Substitutions in a minibinder directed at FliW

The target is the flagellar assembly factor FliW from Paenibacillus.

Target sequence: MIHQALQNMRIDLANSIIGFEHLKYFKLEGINEESPYAMLNSDEDEGIGFVVVSPFDTYPEYEFRINDEVLENLNIKQPEDVAVYSIVTVKQPFSKSTMNLVAPIVINVSRGEGRQVILNHTDYKINAELFPLRNGEEKTC

Starting binder sequence: NSSQRAYLMAIAILFLIEMARREEDPREKERLKRVAREMKRELRASGLVDEDFERIIREMEEELDRL

In silico complex, binder last:
């Protein structure tokens, strides 16, 4: 579910979305409390939007260091200042969909300012499974 | 726009179906299935389903039938 402070807020992503650097302003729009998904929609191009999800719901141990330049630029002083989202690649069937854990979007929730950052030297995947099998689970078809 | 909201609702429904599939508690599984069915009915009743959504809606129906 998306952070309540970000509902309908215009978010300045500082032209940081890879492949869409001409777009600066976005909004996060969720559906309800039953779903962790939101649309990150461009305010500047109605044809551009991304499905995003909090990575921590799927990968509770997901962690990364935000470098000092990004912390300073976004005025992040403590962990509760930050919301993190991963862009989802929707596939058919939906259970095969993936999320990008290498390039999370980090947002200061009180300022509506954020950046997509690229994690260097990580074992995380650009195409991490949205619905991974748990330890000991067998795939049943 | 309203088309983007409908698409997001479809994604939310598909998420709930997958969570229901993985849920081991029969009572919670049935709750998730019920919520997904209710949301699917709302989406179809909205009149916002177009050809971009037909593939997604068919997936919803197939997965709910399996649960």
């Amino acid at each position: 579910m998306i952070h309540q402070a970000l509902q309908n807020m215009r978010i300045d992503l500082a032209n940081s979305i890879i492949g869409f650097e001409h777009l600066k302003y976005f909004k996060l729009e969720g559906i309800n409390e039953e779903s962790p998904y939101a649309m990150l929609n461009s305010d500047e191009d109605e044809g551009i939007g991304f499905v995003v999800v909090s990575p921590f719901d799927t990968y509770p141990e997901y962690e990364f260091r935000i470098n000092d330049e990004v912390l300073e630029n976004l005025n992040i002083k403590q962990p509760e200042d930050v919301a993190v989202y991963s862009i989802v690649t929707v596939k058919q069937p939906f259970s095969k969909s993936t999320m990008n854990l290498v390039a999370p979007i980090v947002i200061n929730v009180s300022r509506g300012e954020g950046r997509q950052v690229i994690l260097n030297h990580t074992d995380y995947k650009i195409n991490a499974e949205l619905f991974p099998l748990r330890n000991g689970e067998e795939k049943t078809c | 726009n309203s088309s983007q909201r409908a698409y997001l609702m479809a994604i939310a429904i598909l998420f709930l179906i997958e969570m229901a599939r993985r849920e081991e508690d029969p009572r919670e599984k049935e709750r998730l299935k019920r919520v997904a069915r209710e949301m699917k009915r709302e989406l179809r009743a909205s009149g916002l389903v177009d050809e971009d959504f037909e593939r997604i809606i068919r997936e919803m129906e197939e997965e709910l039938d399996r649960l």

All structures and changes in binding described here are computed predictions, not measurements.

Step 1. The substitution is alanine in place of Leu8, a residue in the binder's first helix that rests against target Ile31, Ala38 and Met39. Predicted binding is improved, and the variant becomes the working design. Ala8 still touches Ile31, and backbone hydrogen bonds form between binder positions 8 and 12 and target Tyr37 and Ser35, respectively. Binder Tyr7 reaches target Met39, while binder Ile11 exchanges Phe94 for Val51. The smaller side chain probably lets the helix sit closer to the target.

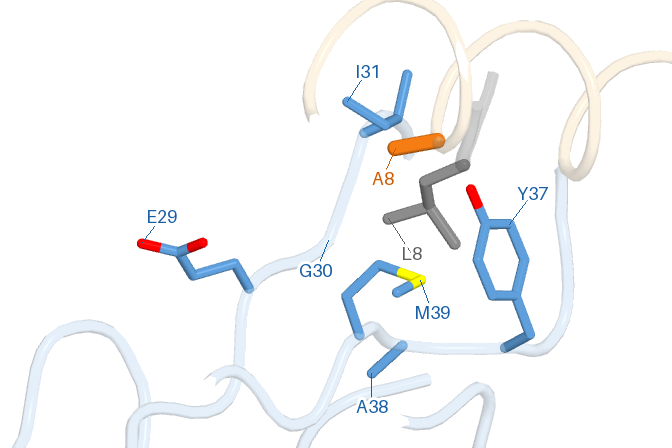
Alanine in place of Leu8 near target Ile31, Tyr37, Ala38 and Met39, with the old side chain gray, the new one orange and target residues blue. The close-ups each come from a single predicted structure, whose polar contacts are dashed; the discussion ignores those that don't recur across predictions.

Step 2. Lysine is tried in place of the binder's Met39, which lies in the second helix and contacts target Asn32. The variant ranks worse, so methionine stays. Lys39 only grazes Asn32, binder Met9 and Met19 lose contact with target Ile31 and Pro36, and the backbone bond from Ala12 to Ser35 disappears. A charged side chain may support this edge of the interface less well than a nonpolar one.

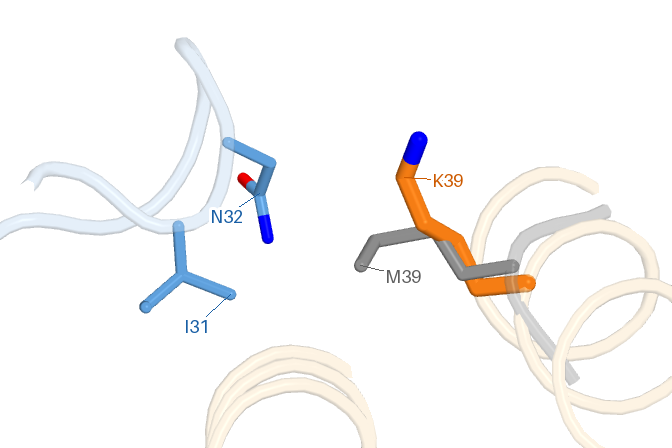
Lysine in place of binder Met39, with target Ile31 and Asn32.

Step 3. Tyrosine is introduced in place of binder Ala8, which touches target Ile31 and has a backbone bond with Tyr37. The calculation disfavors the change, and alanine is retained. Tyr8 keeps both interactions, reaches target Met39 and hydrogen-bonds to Asn41, but binder Tyr7, Met9 and Arg22 all lose contacts. With both leucine and tyrosine ranking below alanine, bulk here appears to cost more than its added contacts return.

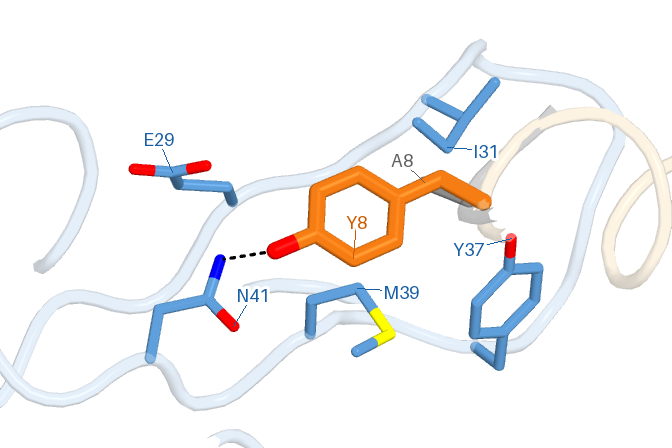
Tyrosine in place of Ala8, with target Ile31, Tyr37, Met39 and Asn41.

Step 4. The substitution is arginine in place of Glu18, on the binder's first helix against target Ser95 and Phe131. It is predicted to be severely damaging and is discarded. The calculation finds no reliable placement for the binder, so new contacts cannot be assigned. A positive charge may be unwelcome near target Lys91 and Lys96.

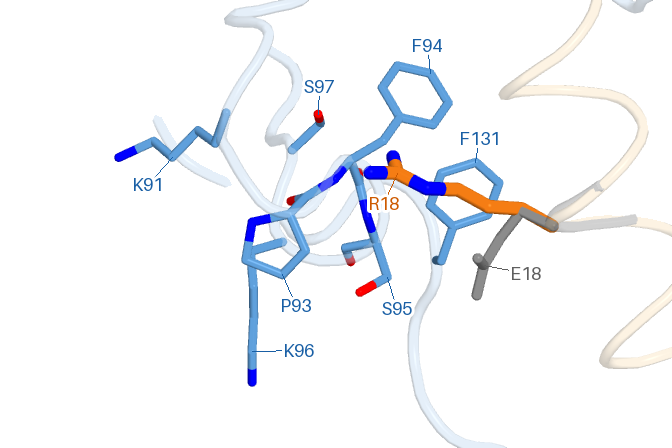
Arginine in place of Glu18, with the variant laid onto the earlier design's pose near target Lys91, Ser95, Lys96 and Phe131.

Step 5. Glutamine is tried in place of Leu14, a first-helix binder residue lying against target Phe94. Predicted binding is essentially unchanged, and the working design keeps leucine. Gln14 also touches Phe94, and binder Ile11 regains contact with that ring. In this pose, glutamine's methylene groups seem able to supply the limited packing that leucine provides.

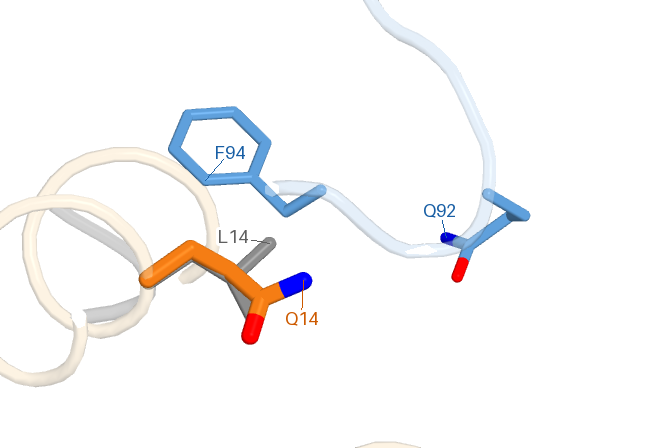
Glutamine in place of Leu14, with target Gln92 and Phe94.

Step 6. Isoleucine is introduced in place of Glu24, a binder loop residue that forms a salt bridge with target Arg134 but also lies near the negatively charged Glu137. The variant ranks about level with the working design and is not adopted. Ile24 makes no lasting contact with the target. Removing an attraction and a repulsion together may leave little net effect.

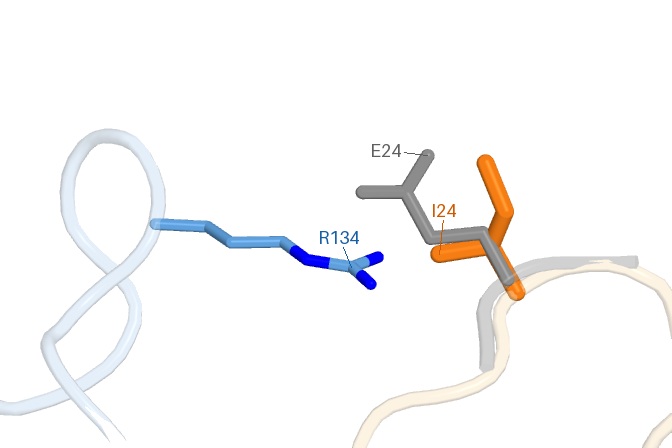
Isoleucine in place of Glu24, with target Arg134.

Step 7. The substitution is phenylalanine in place of Met19, which meets target Pro36 from the binder's first helix. It is predicted to be tolerated without benefit, so methionine remains. Phe19 touches the same proline, while binder Leu16 and Arg31 lose their interactions with target Glu34 and Ala12 loses its backbone bond to Ser35. The contacts do not explain why these losses carry no evident penalty.

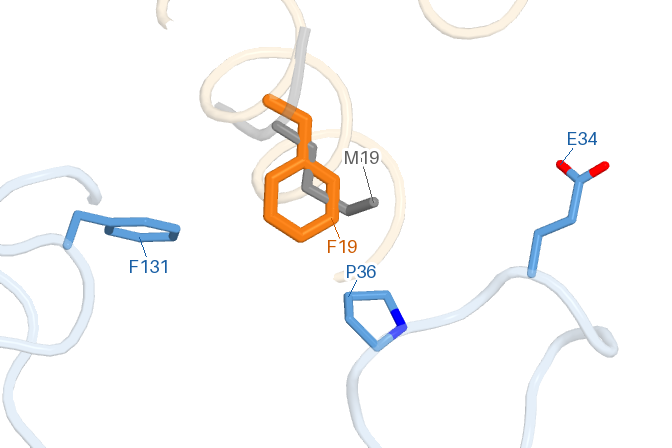
Phenylalanine in place of Met19, with target Glu34, Pro36 and Phe131.

Step 8. Leucine is tried in place of Phe15, whose ring projects from the binder's first helix among target Pro36, Tyr37, Val53, Phe94, Leu130 and Phe131. The variant ranks far worse and is dropped. Its position on the target cannot be modelled with confidence. Leucine is hydrophobic too, but probably lacks the reach and flat face needed to fill this aromatic-rich site.

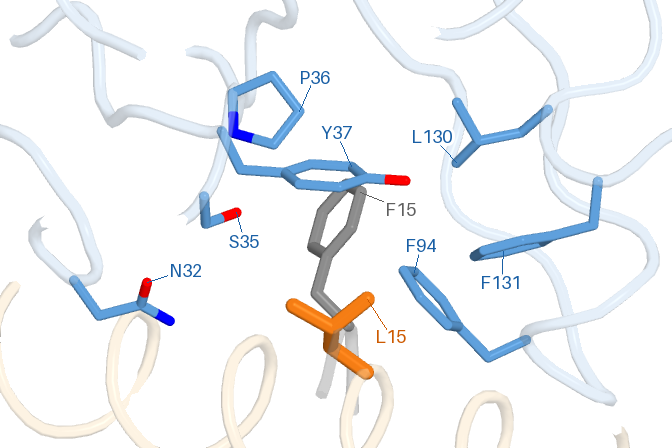
Leucine in place of Phe15, with target Pro36, Tyr37, Phe94, Leu130 and Phe131.

Step 9. Isoleucine is introduced in place of Ala12, a first-helix binder residue that touches target Ile31 and Tyr37 and has a backbone bond with Ser35. Predicted binding is sharply reduced, and Ala12 is kept. No dependable bound arrangement emerges. The helix runs close to the target here, and there is probably no room for a branched side chain.

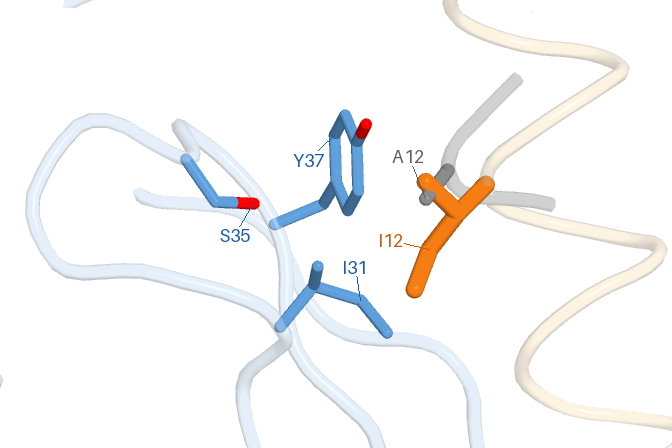
Isoleucine in place of Ala12, with target Ile31, Ser35 and Tyr37.

Step 10. The substitution is lysine in place of binder Glu18, the residue beside target Ser95 and Phe131. This is predicted to weaken binding and is not carried forward. The binder adopts a different pose, in which Lys18 touches target Met39 and Gly47 and hydrogen-bonds to the backbone of Glu46. Neither lysine nor arginine preserves the earlier arrangement, which suggests that it accommodates a long, positive side chain poorly at this position.

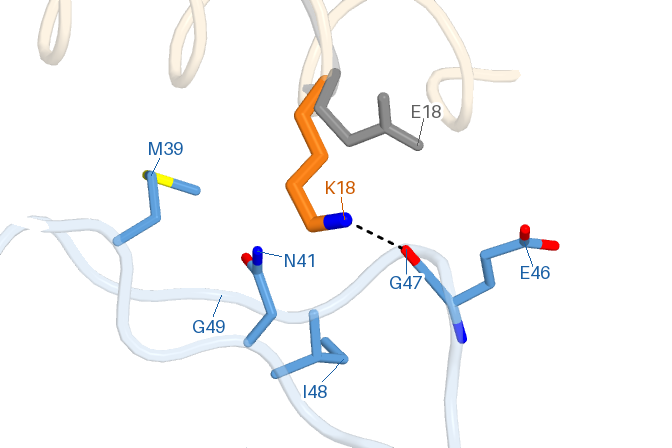
Lysine in place of Glu18, with the old binder laid onto the new pose near target Met39, Glu46 and Gly47.

Step 11. Arginine is tried in place of Leu16, which lies in the binder's first helix against target Glu34. The calculation strongly disfavors it, and leucine stays. Although arginine could in principle pair with the glutamate, no credible pose is obtained, leaving the cause uncertain. Leucine may be needed for packing, or the new charge may repel binder Arg31, which already pairs with Glu34.

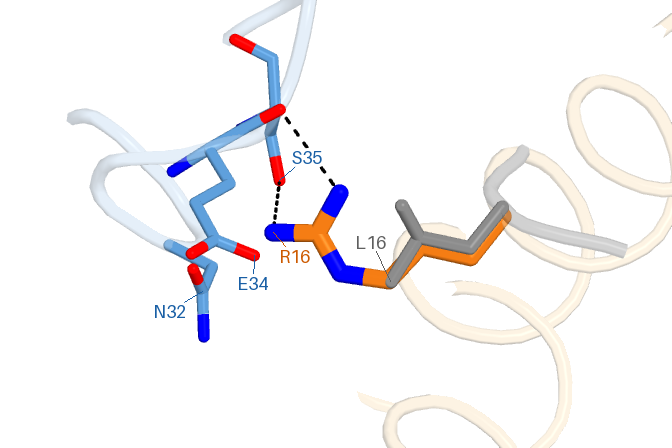
Arginine in place of Leu16, with target Asn32, Glu34 and Ser35.

Step 12. Leucine is introduced in place of Gln4, which hydrogen-bonds from the start of the binder's first helix to the backbone of target Glu46. The variant ranks far better and becomes the working design. The pose shifts, and Leu4 lies against Met39, Phe50 and Val51 on the target's strands. Binder Arg5 now touches target Met39, and Tyr7 moves from that residue to Val90 and Phe94. Ala8 loses its backbone bond to Tyr37, and Ile11 leaves Val51. Covering the nonpolar strand surface probably outweighs the lost hydrogen bonds.

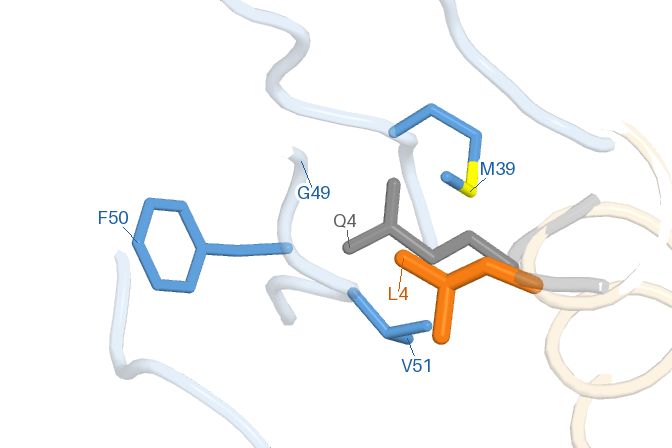
Leucine in place of Gln4, with the old binder laid onto the new pose near target Met39, Phe50 and Val51.

Step 13. The substitution is tyrosine in place of binder Phe15, which in the shifted pose touches target Ser35, Pro36 and Tyr37. It is predicted to strengthen binding and joins the working design. Tyr15 keeps those contacts, adds Phe131 and Asp57, and hydrogen-bonds to Asp57. The likely advantage is that it retains the ring that leucine lacked while offering a hydroxyl to a nearby carboxylate.

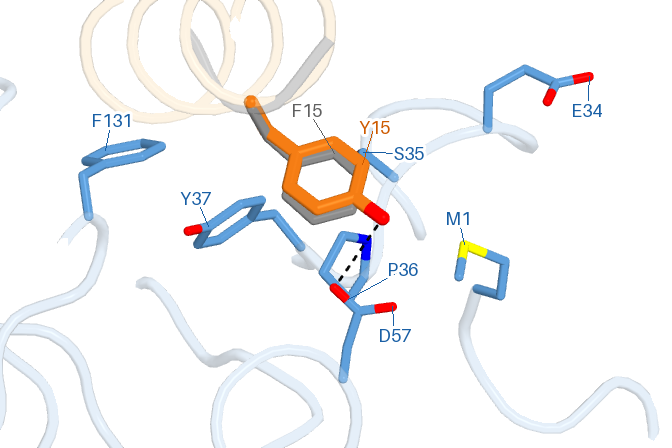
Tyrosine in place of Phe15, with target Ser35, Pro36, Tyr37, Asp57 and Phe131.

Step 14. Arginine is tried in place of binder Leu14, now in contact with target Phe94, Ser95 and Phe131. Predicted binding is reduced, so leucine is retained. Arg14 keeps Phe131 and hydrogen-bonds to Thr140, but leaves Phe94 and Ser95. Binder Glu18 loses the salt bridge it makes with target Arg134 in this pose, and binder Arg22 replaces Arg21 as the like charge near Arg134. The lost packing and ion pair probably outweigh the new hydrogen bond.

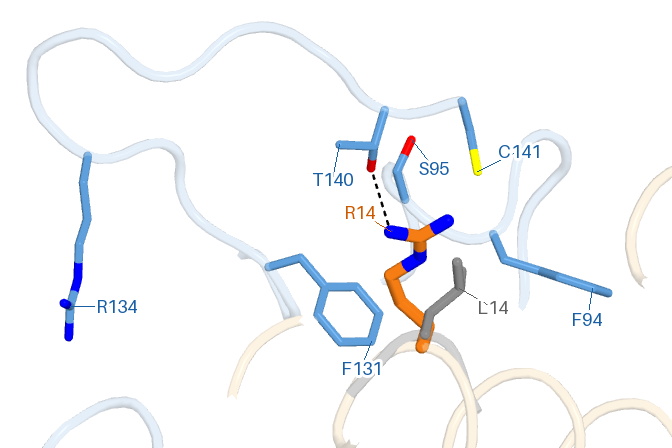
Arginine in place of Leu14, with target Phe94, Ser95, Phe131, Arg134 and Thr140.

Step 15. Glutamate is introduced in place of Arg31, which forms a salt bridge from the binder's second helix to target Glu34. The variant ranks worse and is set aside. Glu31 has no persistent target contact. Reversing the charge removes the ion pair and presents an acid to an acidic loop, which plausibly accounts for the result.

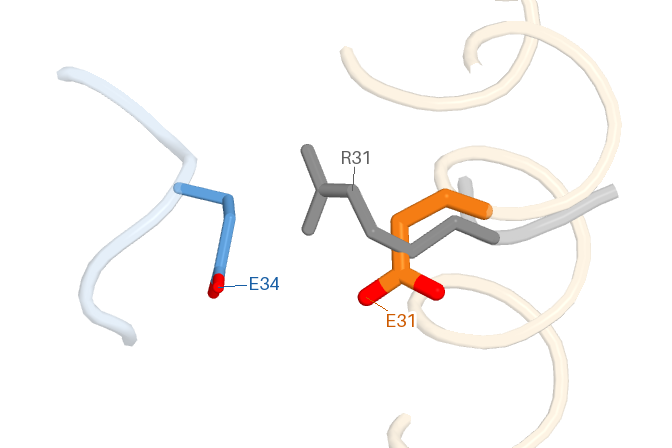
Glutamate in place of Arg31, with target Glu34.

Step 16. Glutamine is tried in place of binder Leu14 again, this time with Leu4 and Tyr15 present and the leucine touching target Phe94, Ser95 and Phe131. The change is predicted to be damaging and is not kept. Gln14 retains only Phe131. Binder Ile11 loses Leu130 and Phe131, and Arg5 loses target Met39, although Ala12 gains Ile31 and Glu18 gains Phe131. Glutamine was neutral in step 5, where it preserved the Phe94 contact; leucine's broader packing in the shifted pose seems harder to replace.

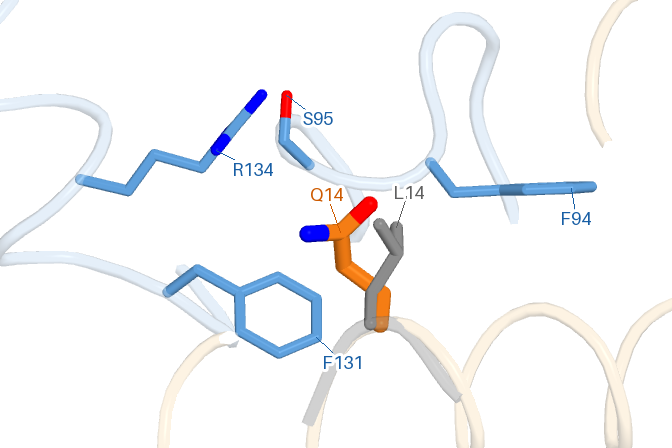
Glutamine in place of Leu14, with target Phe94, Ser95, Phe131 and Arg134.

The best design overall has leucine in place of Gln4, alanine in place of Leu8 and tyrosine in place of Phe15. It ranks far better than the starting binder, and its interface is predicted with confidence.

Final binder sequence: NSSLRAYAMAIAILYLIEMARREEDPREKERLKRVAREMKRELRASGLVDEDFERIIREMEEELDRL

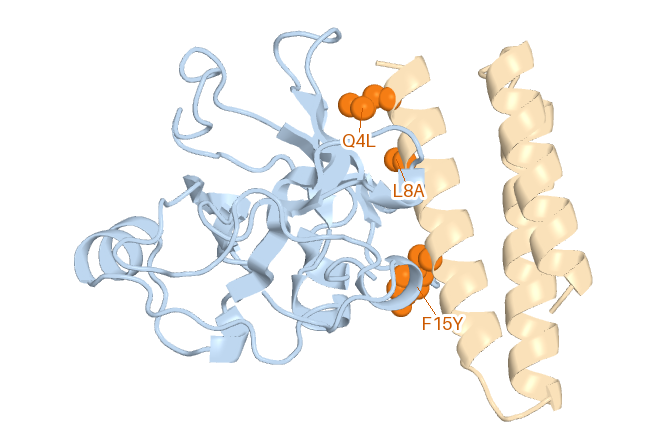
The whole final complex, with the target pale blue, the binder pale orange and the side chains that differ from the start shown as orange spheres.

The predictions favor a binder whose first helix lays a largely nonpolar face across FliW. Position 4 does best with leucine against target Met39, Phe50 and Val51. Position 15 calls for an aromatic ring beside Pro36, Tyr37 and Phe131, preferably tyrosine, which can bond to Asp57. Leucine is favored at position 14, against Phe94 and Phe131, and at position 16, beside Glu34. Binder Tyr7 and Ile11 pack around target Val90 and Phe94, and Phe53 and Ile56 of the third helix also meet Phe94, though none of these binder positions was varied. Between the large side chains, small alanines are preferred at positions 8 and 12.

At the edges, the calculations favor binder Glu18 near target Arg134, Arg31 paired with Glu34, and methionine at binder position 39 against Asn32. Positions 19 and 24 tolerated the substitutions tried in the earlier pose. The changes predicted to be worth avoiding are added bulk at 8 or 12, loss of the ring at 15, a polar residue at 14 in the final pose, a positive charge at 16, 18 or 39, and a negative charge at 31.